A tyrosine on one of the target's helices stands out at this site, ringed by residues from the binder's heavy chain. The target is a NifU domain-containing protein from Salacisavirus pssm2, possibly just one domain of it, and the binder is an antibody Fv. Nothing here has been assayed: all structures and effects on binding are a model's predictions.

Target: MSDNQYEYLKRQHYLATHMELTEENVVRVLEELAPYVEADGGFLQFVEIEEETGYVKVRLGGACETCAMSAMTLKQGIEKKVMSEIPDCVGVVQVL

Starting binder: VH: EVKLEESGGGLVQPGGSMKLSCAASGFTVGDVYLDWVRQSPEKGLEWVAEIRSKSRNSAIHYAESVKGRFTVSRDDSKSSVYLQMNSLRAEDTGIYYCSGFVFAYWGQGTLVTVSA VL: QVVLTQSPGIMSASPGEKVTITCSASSSVNLIYWFQQKPGTSPKLWIYSTSNLASGVPARFRGSGSGTSYSLTISRMEAEDAATYYCQQDDPTSTTFGGGTKLEIK

The predicted pose of the binder on its target:
């Protein structure tokens, strides 16, 4: 197996296991996380992808009387998951 | 409020079987992803398996160390995720947790002891 | 798939000492995460995306590395830093933790 064939197969496996940075794919990641936030009395919404930088913008309500987790802890977990599944995502920023 | 509560652990002989439960409240378990993680003094934290939400076709992935012996399932009507453990070995001994939101939420854990 | 190997498995440090804990990956990874765990508590996210400190983590902590070689460094050990530290990586189909490094105060 040549080095070019090895790199091609490695690239194909990567693409099969990771998602491209698109609104549809970001929303798919957030959908599995939002119910946890909502259960703690918050909300998590996709806003947009900042095209120039690759940052994903979200709206996260972090202040609730019964939250077990801080808004920053939730944001960090969201960022971790999005960047893990969508490697081209540079980071996640909270707006409003 | 998110609550995760594991149950079903205990003492079992090598080669035996055991089924663990993770009762969840505050959300619909089919709408989220959730992990099983175990912890032992010898190996520390060890990821065991994940189950993805229905929107991700309820995909299930296993650590190589348990593949073929452990099976994850989910029952939305009971708000629960299960871990069926077969062909248990001494190295499977540990505290088993269910965990959500990228290891932010944890249950109290349930102890599984596999003794010779 | 990816195996994370932490070194050392256990170590001691006196107050004020510099501490370095390493995490080696069996194949190249993009990002490493570090968790701190004290007895009787759940693990806490400590360093995310290789080098960013989680909320509330003291500035004496530093994460660094790339490819297959990563580290967590404490510039000056304090008693409250005694804990077990785990490195962790994700890919879409699996999660891997390192075996842990138990850091004790002398």
């Amino acid at each position: 197996m040549s080095d070019n064939q090895y790199e091609y197969l490695k690239r194909q496996h990567y693409l099969a296991t990771h998602m491209e940075l698109t609104e549809e794919n970001v929303v798919r990641v957030l959908e599995e996380l939002a119910p946890y936030v909502e259960a703690d009395g918050g909300f998590l919404q996709f806003v947009e992808i900042e095209e120039e930088t690759g940052y994903v913008k979200v709206r996260l309500g972090g202040a609730c009387e019964t939250c077990a987790m801080s808004a920053m802890t939730l944001k960090q977990g969201i960022e971790k998951k999005v960047m893990s599944e969508i490697p081209d995502c540079v980071g996640v920023v909270q707006v409003l | 409020e998110v609550k995760l509560e594991e149950s079903g652990g205990g003492l079992v002989q090598p080669g035996g079987s055991m089924k663990l439960s993770c009762a969840a409240s505050g959300f619909t378990v089919g709408d989220v992803y959730l992990d099983w993680v175990r912890q032992s003094p010898e190996k520390g934290l060890e990821w065991v398996a994940e189950i993805r939400s229905k929107s991700r076709n309820s995909a299930i992935h296993y650590a190589e160390s348990v593949k073929g012996r452990f099976t994850v399932s989910r029952d939305d009507s009971k708000s629960s995720v299960y871990l069926q453990m077969n062909s248990l070995r001494a190295e499977d001994t540990g505290i088993y947790y269910c965990s959500g939101f990228v290891f932010a939420y944890w249950g109290q854990g349930t102890l599984v002891t596999v003794s010779a | 798939q990816v195996v994370l190997t932490q070194s050392p498995g256990i170590m001691s440090a006196s107050p004020g000492e510099k501490v370095t804990i390493t995490c080696s990956a069996s194949s190249s990874v993009n990002l490493i995460y570090w968790f701190q765990q004290k007895p009787g508590t759940s693990p806490k996210l400590w360093i995310y995306s290789t080098s960013n400190l989680a909320s509330g983590v003291p500035a004496r902590f530093r994460g660094s590395g790339s490819g297959t070689s990563y580290s967590l460094t404490i510039s000056r050990m304090e008693a409250e830093d005694a804990a077990t530290y785990y490195c962790q990586q994700d890919d879409p189909t699996s999660t891997t933790f390192g075996g842990g490094t138990k850091l004790e105060i002398k």

That tyrosine is Tyr36. Target residues have no prefix, H: and L: mark the binder's heavy and light chains, and numbering is sequential along each chain. Each design is built on and compared with the incumbent, the best so far.

Q: H:Gly100, in CDR-H3, just grazes Tyr36. Is predicted binding increased, decreased or unchanged by H:G100T?

A: Decreased, sharply. The model cannot place the variant reliably. Threonine may be too bulky here, or the loop may need glycine's backbone freedom.

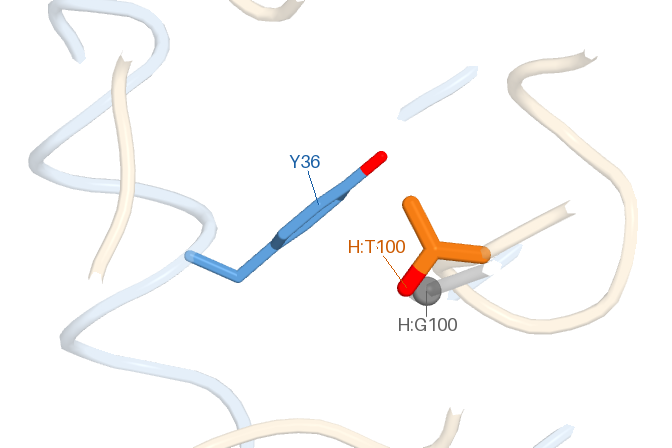
H:G100T beside Tyr36, with the old side chain gray, the new one orange and target residues blue. Only one of the repeated predictions is pictured each time, with dashes for its possible hydrogen bonds; the description keeps to bonds found in a majority of the models.

Q: H:Ser53, in CDR-H2, hydrogen-bonds to Glu32 through both backbone and side chain. What is the predicted outcome of H:S53T?

A: A large reduction. Threonine still touches Glu32 but loses the hydrogen bonds, and H:Phe27 leaves Pro35. The added methyl probably spoils a close polar fit.

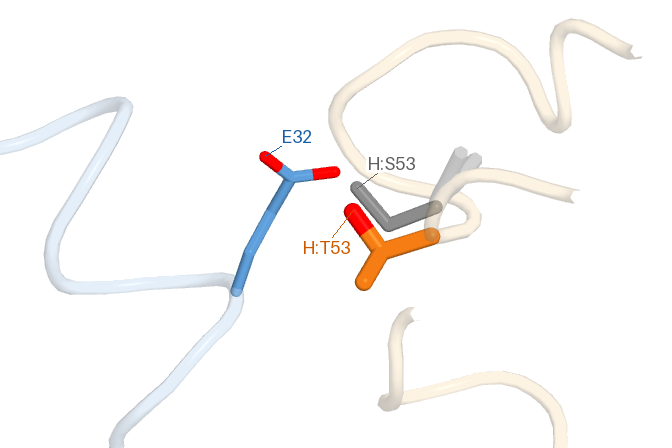
H:S53T next to Glu32.

Q: H:Phe101, in CDR-H3, nestles among Leu33, Tyr36, Val37, Leu74, Gly77 and Ile78. Is H:F101G expected to gain affinity?

A: No, predicted affinity plunges. No dependable pose emerges, likely because glycine leaves this hydrophobic pocket empty.

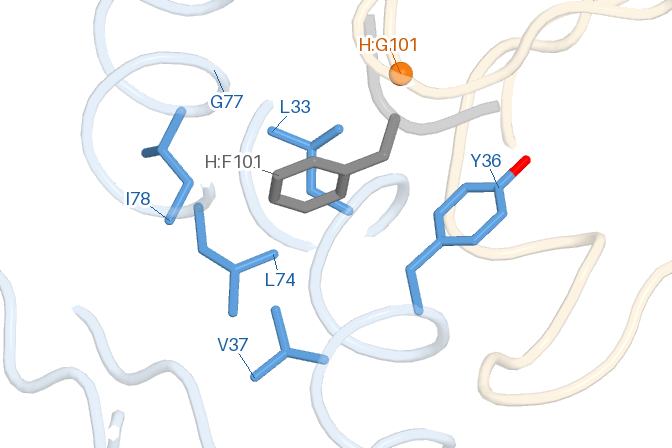
H:F101G overlaid on the earlier pose, amid Leu33, Tyr36, Val37, Leu74, Gly77 and Ile78.

Q: L:Asn30, in CDR-L1, only brushes Pro87. Is modelled binding lower or higher after L:N30R?

A: Higher, and this becomes the incumbent. Arginine lies against Pro87 and hydrogen-bonds to the backbone of Met83 and Ser84. Its reach seems to suit the free carbonyls at this helix end. L:Tyr48 also gains a hydrogen bond to Glu79.

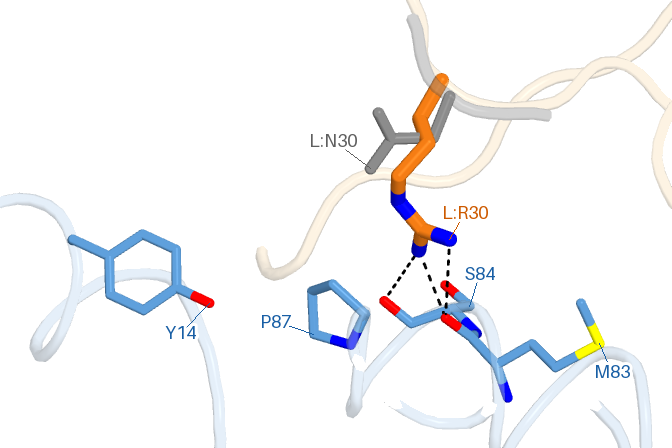
L:N30R with Tyr14, Met83, Ser84 and Pro87.

Q: H:Gly26 skims Ala39, and L:Gln88 hydrogen-bonds to Lys80. Is predicted binding preserved with H:G26W plus L:Q88D?

A: Essentially preserved, so the incumbent stays. Tryptophan rests on Ala39 and aspartate forms a salt bridge with Lys80. Losses elsewhere, including the bond from L:Arg30 to Ser84, may offset those gains.

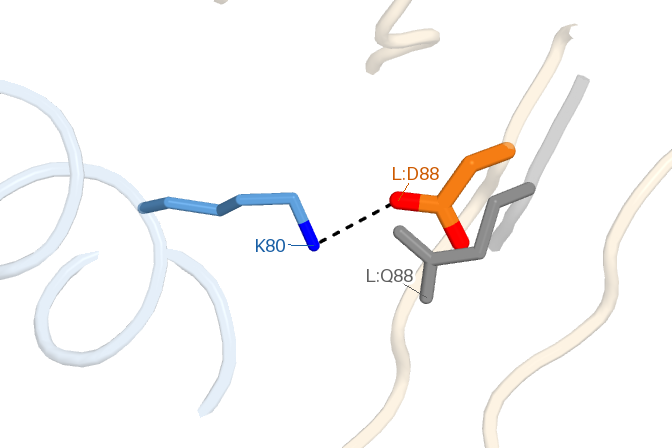
L:Q88D beside Lys80.

Q: H:Leu34 has a glancing contact with Tyr36, and L:Ser49 sits against Met83. H:L34T with L:S49G: good or bad idea for predicted binding?

A: Bad idea; it drops steeply, and the model finds no convincing placement. Losing leucine could unsettle the heavy domain's core, or glycine could loosen CDR-L2, but neither swap is tested alone.

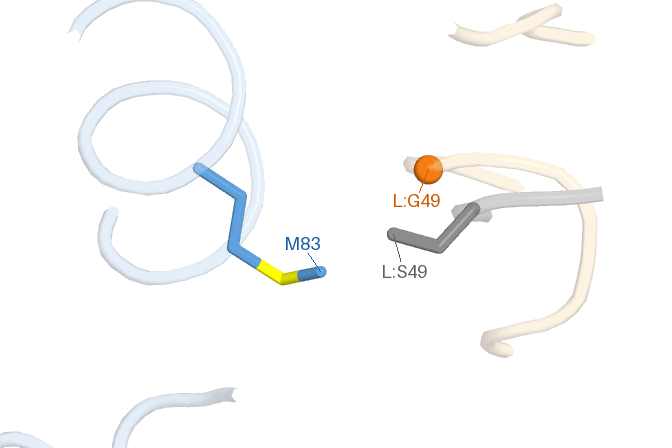
L:S49G overlaid on the earlier pose, near Met83.

Q: H:Gly26 lightly touches Ala39, as L:Ala54 does Gln76. Do H:G26Y and L:A54L together increase, decrease or leave unchanged the computed binding?

A: They decrease it. Both larger side chains settle against those neighbours, but H:Phe27 loses Pro35 and L:Ser55 loses its backbone bond to Gln76. The bulk may displace existing contacts, though the responsible swap is unclear.

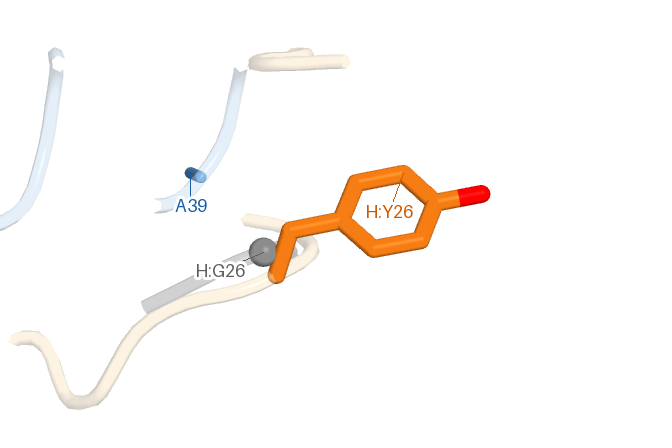
H:G26Y beside Ala39.

Q: H:Phe101 fills the hydrophobic pocket, and L:Asp90 forms a salt bridge with Lys80. What outcome is predicted for H:F101L with L:D90Q?

A: A large reduction. Leucine keeps Leu33, Tyr36 and Leu74 but misses Val37, Gly77 and Ile78, while neutral glutamine gives up the salt bridge. Either loss could be the cause.

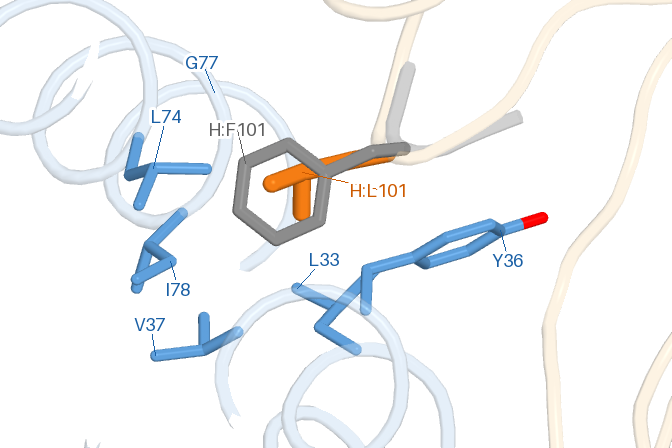
H:F101L among Leu33, Tyr36, Val37, Leu74, Gly77 and Ile78.

Q: H:Tyr33, in CDR-H1, lies against Glu32, Leu33 and Lys81, and its backbone bonds to Tyr36. Is H:Y33P predicted to gain affinity?

A: No, modelled affinity is about unchanged, and the incumbent stays. Proline keeps the Glu32 contact and the backbone bond, suggesting that the aromatic ring contributes little.

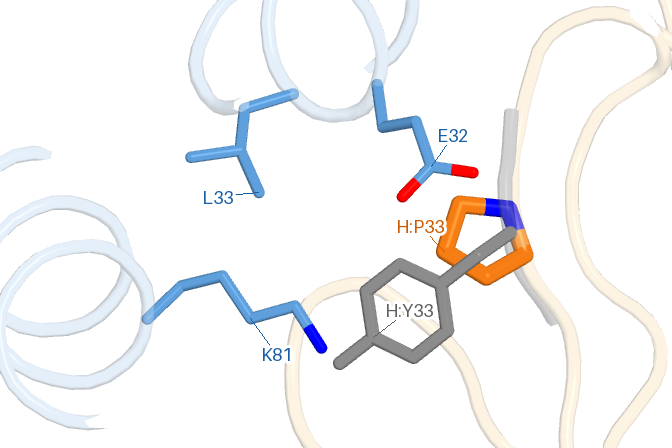
H:Y33P with Glu32, Leu33 and Lys81.

Q: L:Pro92, in CDR-L3, rests on Thr17. Is predicted binding lower or higher after L:P92H?

A: Neither, and the swap is not kept. Histidine retains that contact and adds a hydrogen bond to the Thr17 backbone, which perhaps does little more than replace one to water.

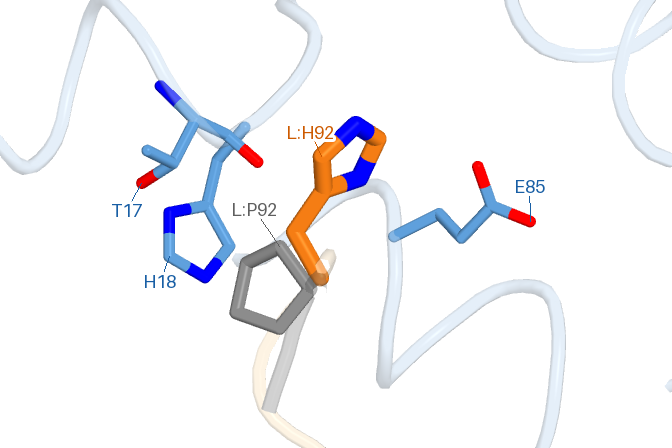
L:P92H near Thr17, His18 and Glu85.

Q: H:Phe101 spans the pocket from Leu33 to Ile78. Is modelled binding preserved in the H:F101M variant?

A: Yes, essentially, though the incumbent keeps phenylalanine. Methionine contacts Leu33, Tyr36, Leu74 and, unlike leucine, Ile78. A long hydrophobic side chain can apparently stand in for the ring.

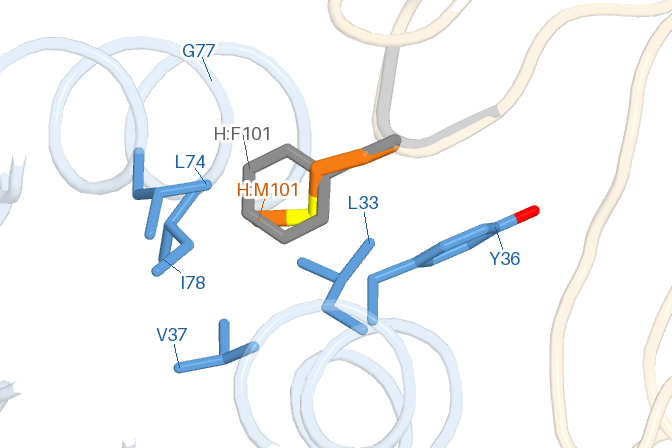
H:F101M among Leu33, Tyr36, Val37, Leu74, Gly77 and Ile78.

Q: L:Arg30 bonds to the backbone of Met83 and Ser84 and leans on Pro87. Is L:R30Y a good or bad idea for predicted binding?

A: Bad idea; it falls. Tyrosine instead lies against Tyr14 and hydrogen-bonds to Arg11 and the Pro87 backbone. These seem a poor trade for arginine's hold on the helix end, which asparagine also lacks.

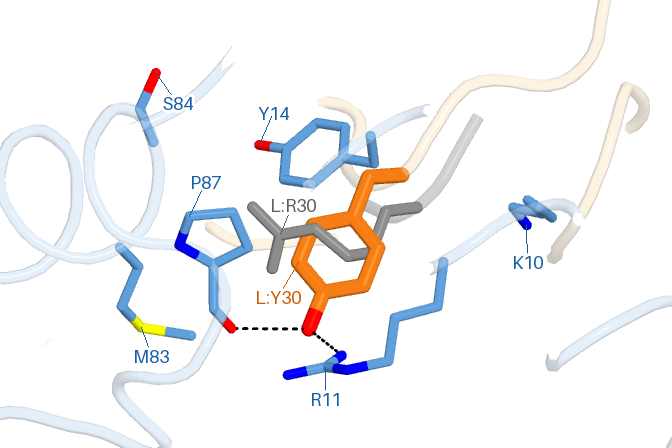
L:R30Y with Arg11, Tyr14, Met83, Ser84 and Pro87.

Q: H:Tyr33 contacts Glu32, Leu33 and Lys81. Is computed binding increased, decreased or unchanged by H:Y33E?

A: Increased, giving a new incumbent. Glutamate keeps the backbone bond to Tyr36 and forms a salt bridge with Lys81, apparently at a geometry good enough to outweigh repulsion from Glu32. L:Asp90 also gains a backbone bond to Ser84.

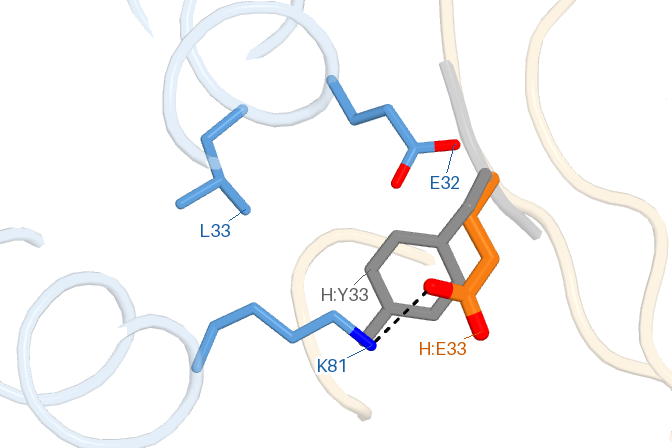
H:Y33E with Glu32, Leu33 and Lys81.

Q: L:Asp90 pairs with Lys80, and its backbone bonds to Ser84. What is the predicted outcome of L:D90E?

A: No meaningful shift, so aspartate stays. Glutamate keeps the salt bridge and bonds to Ser84 through its side chain. Flexible Lys80 can probably accommodate either acid.

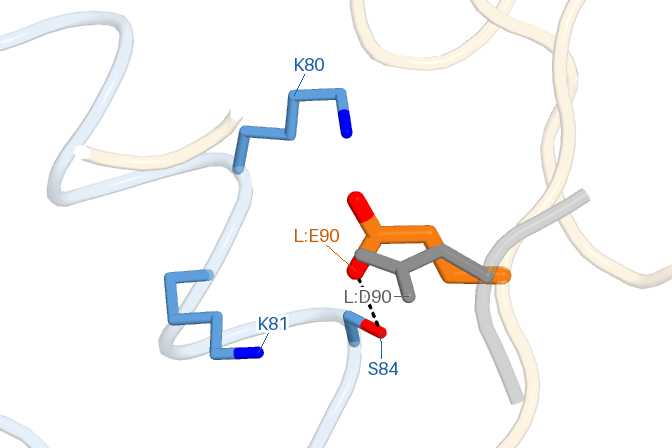
L:D90E near Lys80, Lys81 and Ser84.

Q: In CDR-H3, H:Val102 contacts Lys80 and Lys81, and H:Ala104 contacts Met69. Is H:V102A with H:A104I expected to gain affinity?

A: Yes, predicted affinity improves, and both swaps join the incumbent. Alanine meets Gly77 and Lys80 and makes a backbone hydrogen bond to the lysine, while isoleucine covers Met69 and Gly77. H:Tyr105 now reaches Leu74. Redistributing bulk may seat the loop closer to the helix, but the credit belongs to the pair.

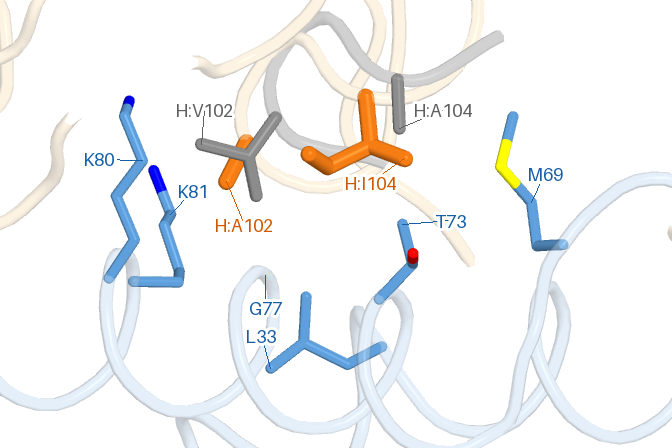
H:V102A and H:A104I near Met69, Gly77, Lys80 and Lys81.

Q: H:Arg52 forms salt bridges with Glu32 and Glu85 close to Lys81, and L:Asp90 engages Lys80 and Ser84. Is modelled binding lower or higher after H:R52K with L:D90E?

A: Essentially the same, and neither swap is kept. Lysine retains Glu85 but loses Glu32, while glutamate holds both partners. The lost bridge may be dispensable because H:Arg56 also pairs with Glu32.

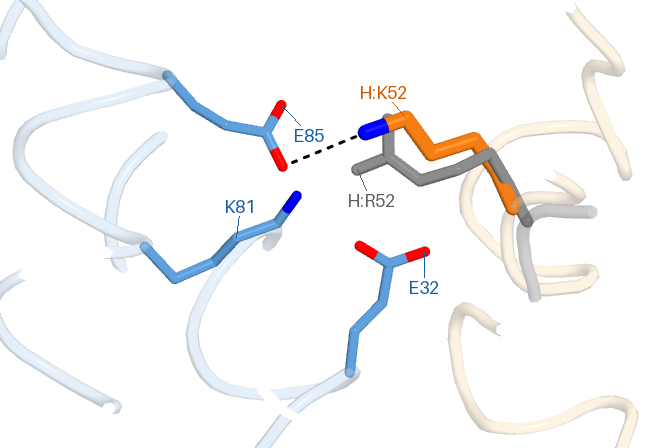
H:R52K with Glu32, Lys81 and Glu85.

Q: H:Glu33 pairs with Lys81 beside Glu32, and its backbone bonds to Tyr36. Is predicted binding preserved with H:E33D?

A: No, it is greatly reduced. Aspartate keeps both interactions but sits near Glu85 as well as Glu32, and H:Ser53 loses its backbone bond to Glu32. The shorter acid probably places its charge badly, so the salt bridge alone is not enough.

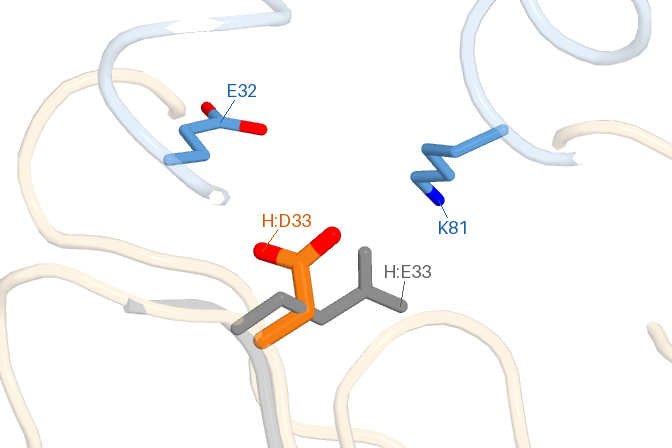
H:E33D beside Glu32 and Lys81.

Q: H:Asp31 grazes Glu31, Glu32 and Pro35, while L:Asp91 brushes His18 and Ser84. H:D31K with L:D91T: good or bad idea for predicted binding?

A: Neither, really; it holds steady and the incumbent stays. Lysine forms no salt bridge with the nearby glutamates, and threonine only skims Ser84. Both positions seem too peripheral to matter much.

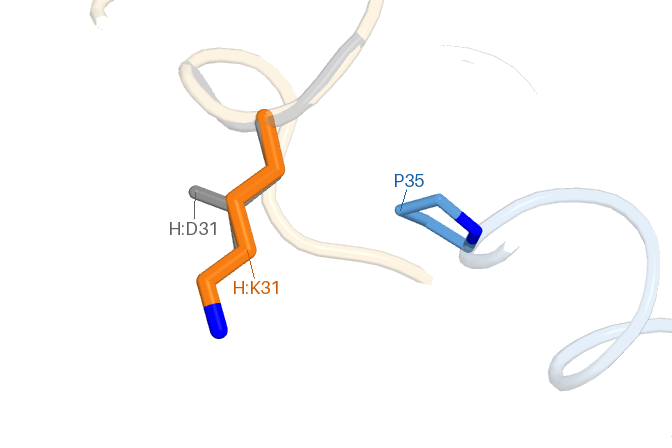
H:D31K near Pro35.

The best design overall carries L:N30R, H:Y33E, H:V102A and H:A104I. It is predicted to bind far better than the starting binder, and its interface is modelled with confidence.

Final binder: VH: EVKLEESGGGLVQPGGSMKLSCAASGFTVGDVELDWVRQSPEKGLEWVAEIRSKSRNSAIHYAESVKGRFTVSRDDSKSSVYLQMNSLRAEDTGIYYCSGFAFIYWGQGTLVTVSA VL: QVVLTQSPGIMSASPGEKVTITCSASSSVRLIYWFQQKPGTSPKLWIYSTSNLASGVPARFRGSGSGTSYSLTISRMEAEDAATYYCQQDDPTSTTFGGGTKLEIK

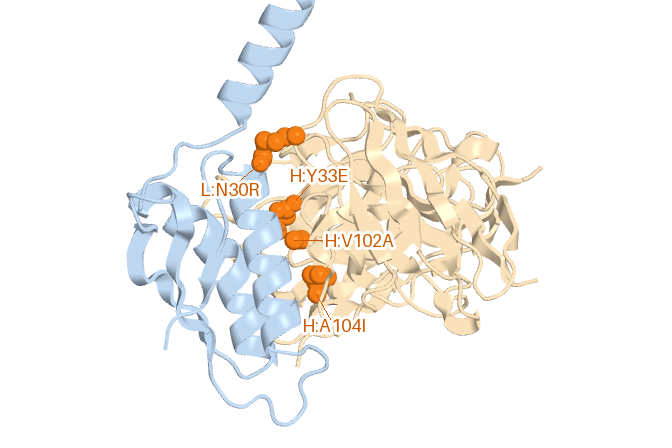
The final complex, with the target pale blue, the binder pale orange and side chains that differ from the start as orange spheres.

The predictions favor a large hydrophobic side chain at H:101, phenylalanine or methionine, in the pocket lined by Leu33, Tyr36, Leu74 and Ile78. Beside it, they favor alanine at H:102 together with isoleucine at H:104, over Gly77 and Met69.

Around that core, they favor precisely placed polar groups: glutamate at H:33 for Lys81, serine at H:53 for Glu32, and arginine at L:30 for the backbone of Met83 and Ser84. Either acid at L:90 serves Lys80, and either arginine or lysine at H:52 appears to serve Glu85.

They argue against emptying the pocket, putting threonine at H:100 or H:53, shortening H:33 to aspartate, or using tyrosine at L:30. The pairs H:L34T with L:S49G, H:G26Y with L:A54L, and H:F101L with L:D90Q are also best avoided. Extra contacts at the rim, as at H:26 or L:92, bring no predicted gain in these designs.